Target, the bacterial transcription elongation factor GreA: MGTHYITRKGYERLHEQLAELRAEQPLVRDRIAVARELGDLSENAEYHAAREEMTMLMYKIDSLEAKINSCRIVEEEEIDISSVRFFTKVTLMDLKQKKEKVFKLVSAEDMDIASGRISIQSPLAKGLIGKKVGEKTKITVPAGELEFEILKIEKYFDQQD

Starting minibinder, 63 residues: SSPSEEELRAFIRFLAKNGFSEDEIAEIFAEFDEEELLRLAANQKNPEEILRIFRRFLEAGSR

In silico complex, binder last:
Amino acid sequence: MGTHYITRKGYERLHEQLAELRAEQPLVRDRIAVARELGDLSENAEYHAAREEMTMLMYKIDSLEAKINSCRIVEEEEIDISSVRFFTKVTLMDLKQKKEKVFKLVSAEDMDIASGRISIQSPLAKGLIGKKVGEKTKITVPAGELEFEILKIEKYFDQQD
Amino acid sequence: SSPSEEELRAFIRFLAKNGFSEDEIAEIFAEFDEEELLRLAANQKNPEEILRIFRRFLEAGSR
């Protein structure tokens, strides 16, 4: 399990999500208690459904807590633009389409396809990370091959569009 | 492996039939998770919405 680099806003959103999940616990606990009063526990479908929901809820809480505990908040001053990295906006030349493209590498919590914010886990991002201005990269996927040249690298940190 | 490969190829043909170029399709496959693409291909409840999502992705990168 690696360090999860995140903005301050992203970290706050994870904690908000955790609080929401924790707030569900007493509600599901109440459903279990009510279902238990309705009859034989071994044949009570509502009781078993509520128990399963609690199991899933506890798993989600544990997973999110582990993610939060692995977080490192990144400040803008720490972002090195000498190469494509997390929290950079990258201007590319698509060598096959002869078009400029702009992508913004963000954590999964901040991903937004419509604004060009791409996940660092995608093949696209993996092919770009580590490249410097002037370098070329080829990215192979089942549907074909992409070829880009890095034109410009800028910080992309807590920016509004 | 073979069934998922056949499903992906069929999805590639579906995108091509709906006006996406080879380069555009490769860009989509570079961003979207293969598992998500297979799920979208198998569950085509609203194919027009799927196509709109991909068009927006391609347009957002073009500047």

The site on GreA comprised strand residues including Lys101, Val102, Phe103, Ile118, Val141 and Leu146, the helical residue Leu124, and loop residues around Ile113, Ser122 and Ala143. All structures and changes in binding described here came from computation, and none was measured. Residues numbered up to 63 belong to the binder, and those with higher numbers to the target.

In the starting model, binder helix 2 supplied much of the interface. Its Ala26, Phe29 and Ala30 lay against the target's Val141 to Leu146 segment and Leu124, while Glu27 paired with target Lys101 and Glu31 reached Ile113, Ile118 and Ser122. On binder helix 4, Phe57 rested on target Phe103 and Ile113, and Gly61 made a backbone hydrogen bond with Val102. Each variant was built from, and compared with, the running best, initially this design.

Variant 1 changed Glu22 to Arg in binder helix 2, and predicted affinity was essentially unchanged. The glutamate had no consistent contact with the target, and the arginine only grazed target Ala143. A position so peripheral could apparently carry either charge. The starting design remained the running best.

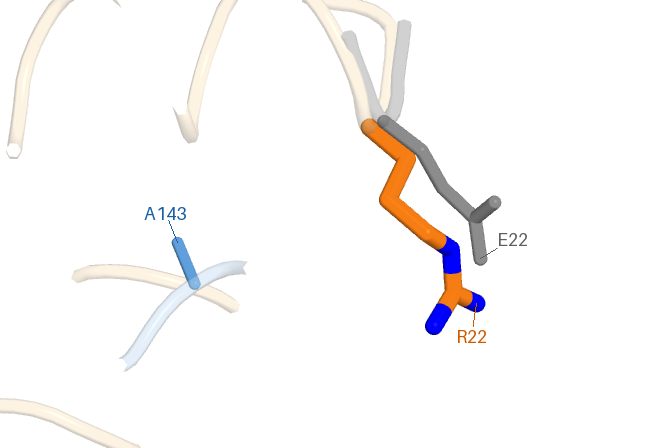
Glu22 to Arg near target Ala143, with the old side chain in gray, the new one in orange and target residues in blue. Only one of the repeated predictions is pictured each time, with dashes for its possible hydrogen bonds; only those that persist from model to model count as bonds in the text.

Variant 2 combined Ala30 to Leu with Phe57 to Ile and was a poorer predicted binder. Ala30 had sat against target Leu124, close enough for their backbones to hydrogen bond, and Phe57 had covered target Phe103 and Ile113. The variant could not be placed reliably on the target, so its contacts were unknown. A leucine might have crowded the close approach at position 30, but the two mutations could not be separated, and neither was kept.

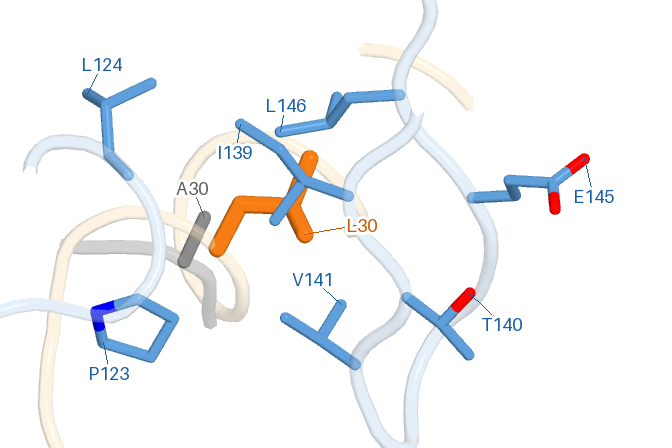
Ala30 to Leu, superimposed on the earlier design's pose, with target residues including Pro123, Leu124, Ile139, Val141 and Leu146.

In variant 3, Glu31 to Asp in helix 2, predicted affinity fell. The glutamate had lain along target Ile113 and Ile118 and hydrogen bonded to Ser122, whereas the aspartate variant had no dependable bound model. Aspartate is one methylene shorter, so it probably offered the isoleucines less nonpolar surface while holding its charge nearer the helix; it is also a weaker helix former. Glu31 was retained.

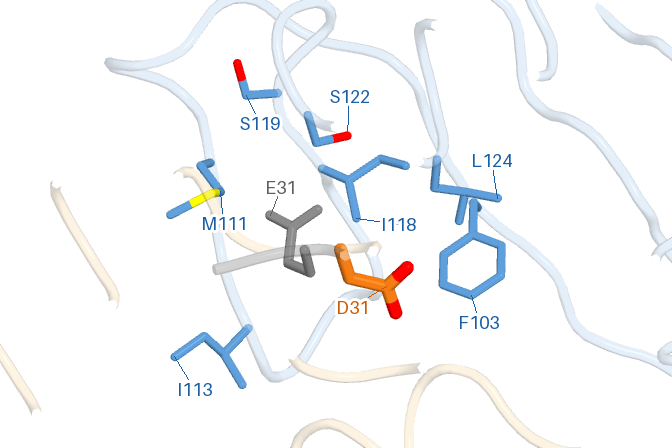
Glu31 to Asp among target residues including Phe103, Ile113, Ile118, Ser122 and Leu124.

Variant 4, carrying Phe57 to Met and Leu58 to Arg in helix 4, was disfavored by the calculation. Phe57 had contacted target Phe103 and Ile113, and Leu58 had only brushed Lys101. No trustworthy complex emerged for the variant. The arginine could have been repelled by that lysine or could have unsettled the binder's own fold, although a contribution from the methionine was not excluded. Both mutations were dropped.

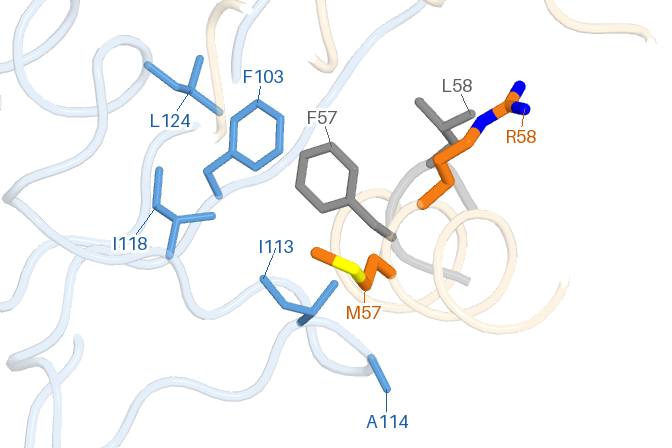
Phe57 to Met and Leu58 to Arg, overlaid on the earlier design's pose, with target Phe103, Ile113, Ala114, Ile118 and Leu124.

Variant 5 paired Ala30 to Glu with Leu58 to Phe and scored below the running best in the prediction. Its position on the target was uncertain, leaving the fate of Ala30's bond to target Leu124 and Leu58's light contact with Lys101 unresolved. Both larger residues tried at position 30, one nonpolar and one charged, had now accompanied a predicted loss. This was consistent with limited room beside Leu124, though neither was tested alone. The starting design was kept.

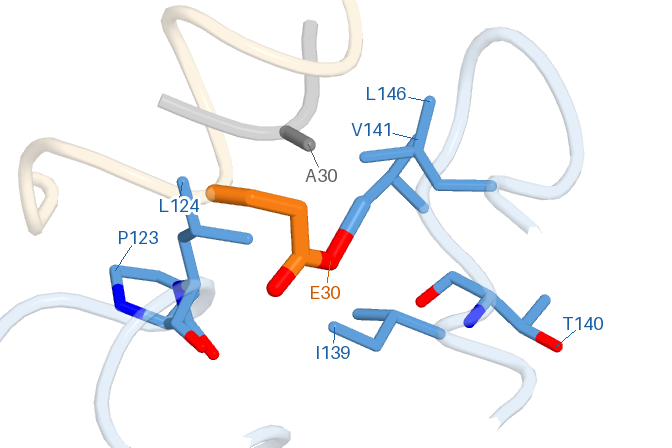
Ala30 to Glu beside target residues including Pro123, Leu124, Ile139, Val141 and Leu146.

With Phe57 to Ala alone, in variant 6, predicted affinity increased. The alanine still touched target Ile113 but no longer reached Phe103. Binder Glu31 now met Phe103, giving up Ile113 and its hydrogen bond to Ser122. Binder Ile25 gained contact with target Ala143 and Asp33 with Gln121, while Asp23 left Gln97. These scattered changes suggested that removing the ring let the binder settle differently, a freedom that the bulkier isoleucine and methionine may not have given. This variant became the running best.

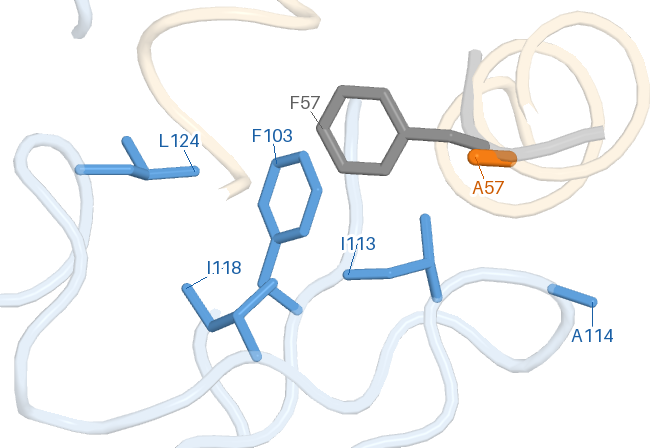
Phe57 to Ala facing target Phe103, Ile113, Ala114, Ile118 and Leu124.

Variant 7 introduced Glu22 to Gln and Glu27 to Lys, both in helix 2, and was a much poorer predicted binder. Glu22 had been at the margin of target Ala143, whereas Glu27 had formed a salt bridge with Lys101, despite lying near the acidic Asp94. The calculation found no convincing pose for the variant. Since position 22 had tolerated arginine, the lysine was the likelier cause, but it was not isolated and the contacts could not show how it acted. Neither mutation was carried forward.

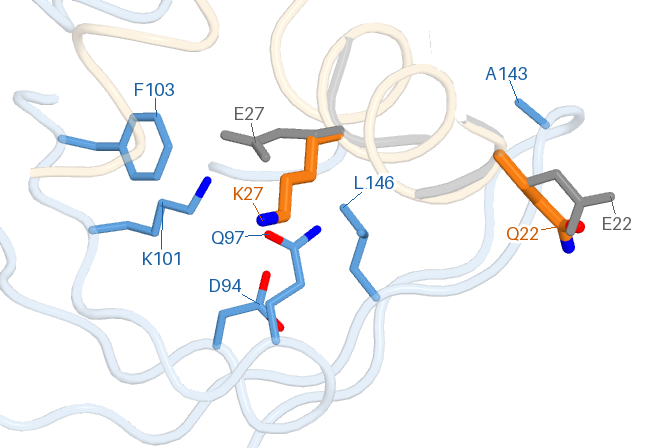
Glu27 to Lys and Glu22 to Gln, placed on the earlier design's pose, with target residues including Asp94, Gln97, Lys101 and Ala143.

Variant 8 changed Phe32 to Gln in the loop after helix 2, and predicted affinity decreased. Both side chains contacted target Ile113. In the variant, binder Ile53 and Phe54 also reached Ile113, and Ala60 lost target Ala114. The additional contacts evidently did not compensate, perhaps because a polar amide is a less suitable partner for isoleucine than an aromatic ring. Phe32 stayed.

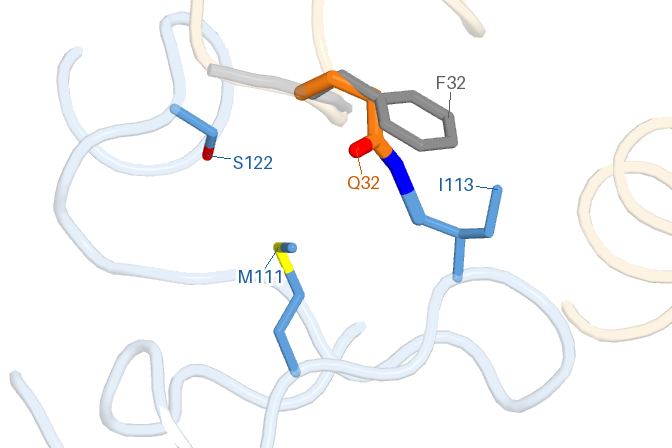
Phe32 to Gln with target Met111, Ile113 and Ser122.

For variant 9, Ile25 to Trp in helix 2, predicted affinity fell sharply. The isoleucine had rested on target Ala143, and with tryptophan the binder had no well-defined placement. The large indole may have obstructed this target loop or disturbed the packing of the binder's helices. The mutation was discarded.

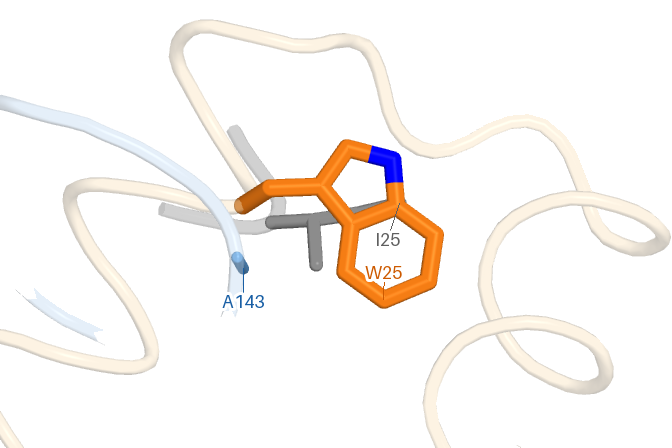
Ile25 to Trp, superimposed on the earlier design's pose, next to target Ala143.

Variant 10, Ile12 to Phe in helix 1, was also disfavored by the calculation. In the running best, Ile12 contacted both Pro142 and Ala143 of the target, but the phenylalanine reached only Ala143. As at position 25, a compact aliphatic side chain seemed to fit this loop better than an aromatic one, and isoleucine was retained.

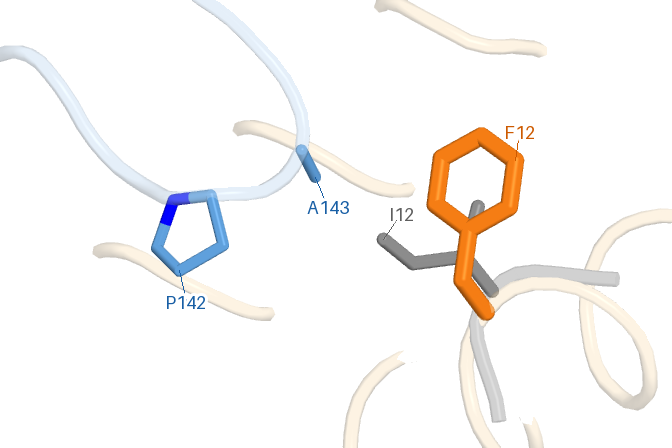
Ile12 to Phe beside target Pro142 and Ala143.

Variant 11 changed Glu31 to Met and was a better predicted binder. Whereas the glutamate in the running best touched only target Phe103, the methionine spanned Phe103, Ile113 and Ile118. Binder Asp23 regained target Gln97, and Asp33 lost its contact with Gln121 and a hydrogen bond to the Ser122 backbone. A long, flexible, uncharged side chain plausibly suited this hydrophobic patch by filling it without burying a carboxylate, which also fitted the predicted loss with the short, charged aspartate. The running best now carried Met31 and Ala57.

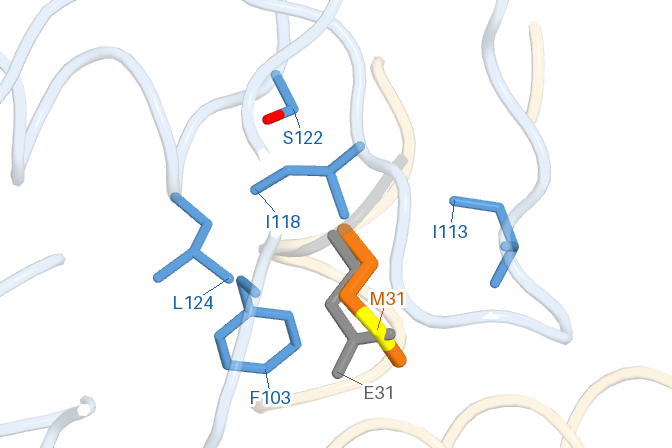
Glu31 to Met among target Phe103, Ile113, Ile118, Ser122 and Leu124.

Variant 12, Glu48 to Arg in helix 4, scored about level with the running best in the calculation. Neither residue made a persistent contact with the target, so the charge reversal probably lay too far from the interface to matter. It was not adopted.

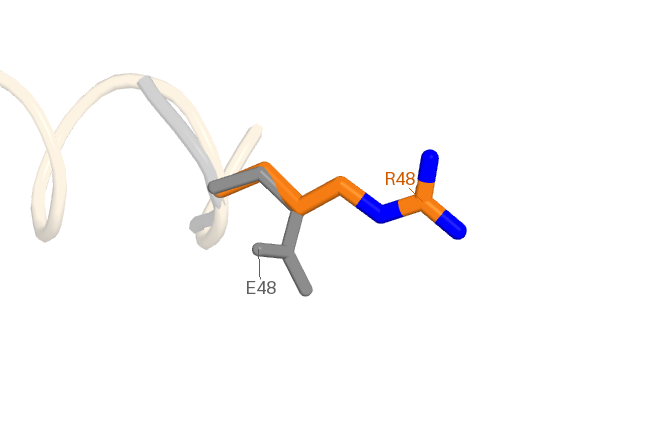
Glu48 to Arg, with no target residue near enough to be drawn.

Variant 13 combined Phe29 to Ser in helix 2 with Arg56 to Leu in helix 4, and predicted affinity hardly moved. Phe29 had covered target Val141, Pro142 and Ala143, while the serine only skimmed Val141 and Ala143. Leu56 kept the arginine's contact with target Ala114, and binder Ile53 and Phe54 came against Ile113. Either the ring contributed less than its contacts implied, or gains along helix 4 offset its removal. The running best was unchanged.

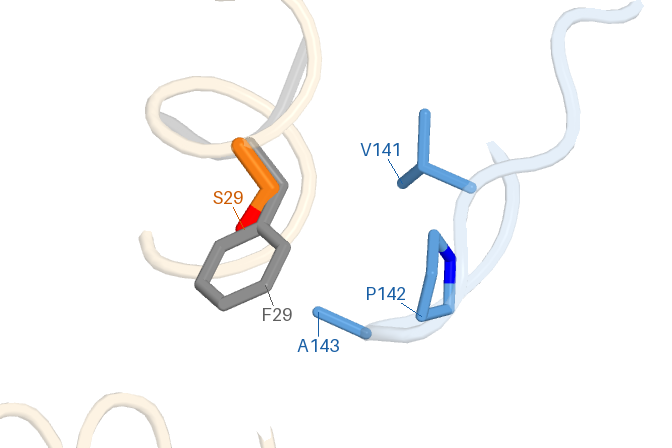
Phe29 to Ser opposite target Val141, Pro142 and Ala143.

Variant 14, with Glu27 to Arg and Gly61 to Ala, was neither favored nor disfavored by the calculation. Arg27 exchanged the salt bridge with target Lys101 for one with Asp94 and lay against Gln97 and Leu146, although it now shared a charge with nearby Lys101. Ala61 preserved the backbone bond to target Val102 and added contact with Phe103. Other contacts shifted, including a new hydrogen bond from binder Asp33 to target Ser119 and the loss of Ala30's packing against Leu124.

With oppositely charged target residues on either side, position 27 could apparently find a partner with either sign, so positive charge alone did not readily explain variant 7. Ala61 might, however, have masked a cost of the arginine. Neither mutation was kept.

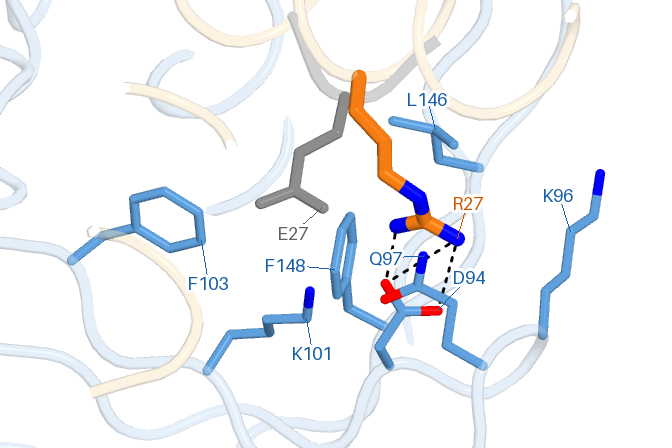
Glu27 to Arg with target residues including Asp94, Gln97, Lys101 and Leu146.

In variant 15, Asp23 to Lys in helix 2 together with Phe32 to Lys, predicted affinity decreased greatly. Asp23 had formed a salt bridge with target Lys96 and touched Gln97, and Phe32 had lain on Ile113. No reliable bound arrangement was obtained. One lysine would have faced a like charge and the other a hydrophobic side chain, so either could have contributed; the latter agreed with the predicted cost of glutamine at position 32. Both were rejected.

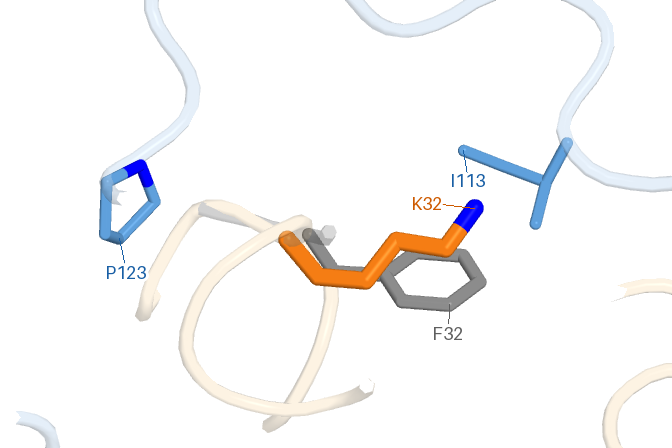
Phe32 to Lys, overlaid on the earlier design's pose, with target Ile113 and Pro123.

Variant 16 changed the binder's C-terminal residue, Arg63 to Gln, with no appreciable effect on predicted affinity. Both residues made only glancing contact with target Glu100 and Val102, suggesting that the terminal charge mattered little in this design. Arg63 remained.

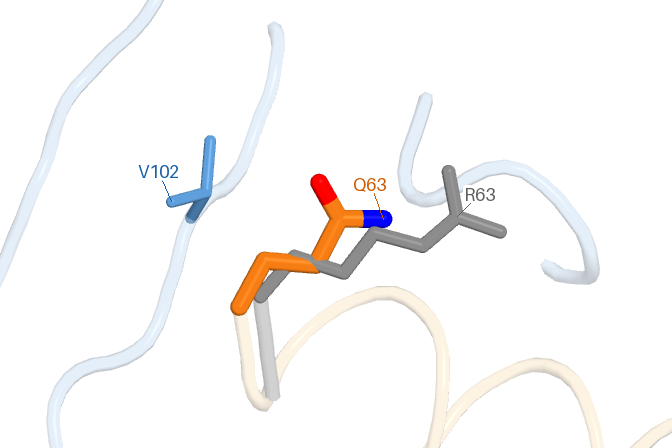
Arg63 to Gln near target Val102.

Variant 17, Arg56 to Lys, was a comparable predicted binder to the running best and was not carried forward. Lysine maintained the contact with target Ala114, as leucine had in variant 13. That contact probably needed only the aliphatic portion common to all three side chains.

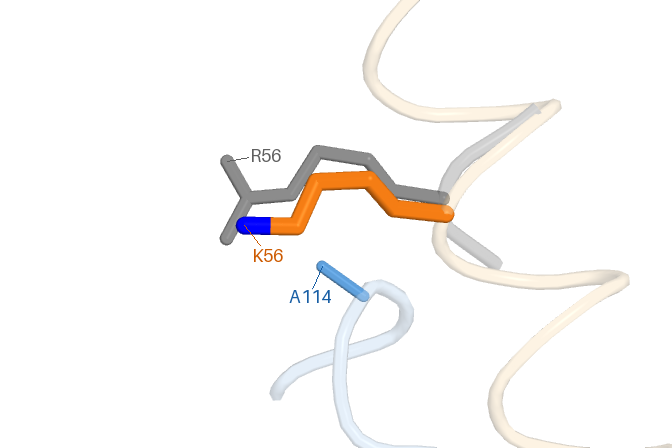
Arg56 to Lys beside target Ala114.

In variant 18, Asp23 to Leu, predicted affinity stayed about the same. The salt bridge with target Lys96 disappeared, but leucine lay against both Lys96 and Gln97. The ion pair was therefore apparently dispensable or replaceable by nonpolar contact, which left open whether a positive charge here had been harmful in variant 15. Asp23 was retained.

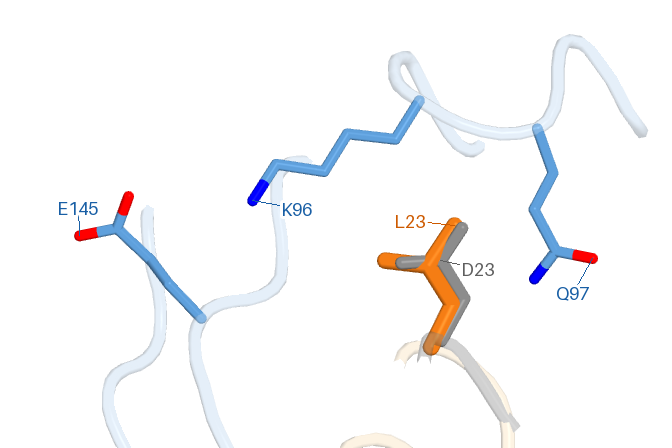
Asp23 to Leu with target Lys96, Gln97 and Glu145.

Variant 19 combined Asp33 to Pro, in the loop after helix 2, with Gly61 to Val at the end of helix 4, and predicted affinity rose. Asp33 had only grazed target Pro123, whereas the proline sat against Gln121 and Ser122. Val61 kept the backbone hydrogen bond with target Val102 and added packing on Phe103. Binder Ala26 gained target Ala143, while Asp23 left Gln97, and Lys101 lost its packing with Glu27 and its hydrogen bond with Ser62.

Proline may have stiffened the loop, and valine may have covered Phe103 more fully than alanine had in variant 14. Neither was tested alone, so the predicted gain belonged to the pair, and both were kept.

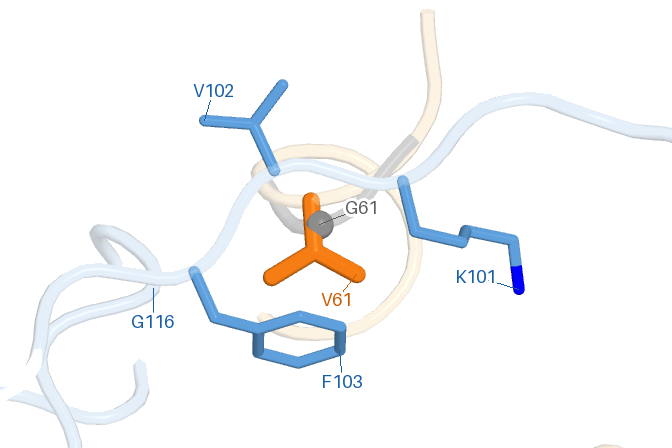
Gly61 to Val with target Lys101, Val102, Phe103 and Gly116.

Variant 19 was the best design overall. It differed from the start by Glu31 to Met, Asp33 to Pro, Phe57 to Ala and Gly61 to Val, and was a far better predicted binder, with a confidently modelled interface.

Final sequence: SSPSEEELRAFIRFLAKNGFSEDEIAEIFAMFPEEELLRLAANQKNPEEILRIFRRALEAVSR

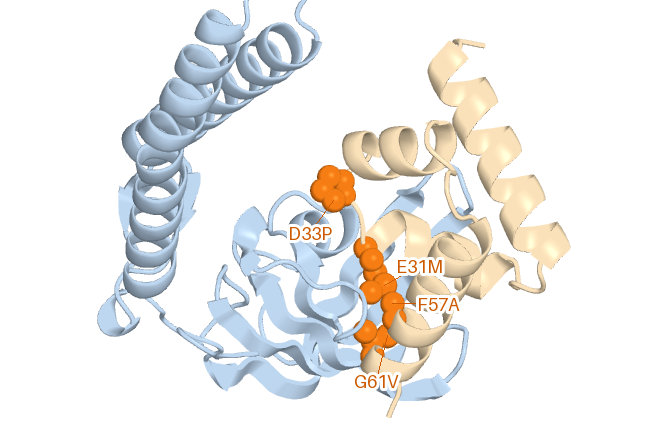
The final complex, with the target in pale blue, the binder in pale orange and the side chains that differ from the start as orange spheres.

Overall, the predictions favored close nonpolar coverage of target Phe103, Ile113 and Ile118, supplied by a long, flexible methionine at binder position 31, an aromatic ring at 32 and a small alanine at 57. They also favored proline at 33 together with valine at 61, and preferred isoleucine to the aromatic residues tried at 12 and 25, beside target Ala143. Backbone hydrogen bonds from binder position 30 to target Leu124 and from 61 to Val102 persisted in the final model, as did the salt bridge from Glu27 to Lys101. Binder positions 22, 23, 48, 56 and 63 tolerated at least some substitution. The calculations argued against aspartate at 31, a polar residue at 32 and aromatic bulk at 12, 25 or 57. On weaker evidence from paired mutations, they also disfavored enlarging Ala30, replacing Leu58, and placing lysine at 23 or 27.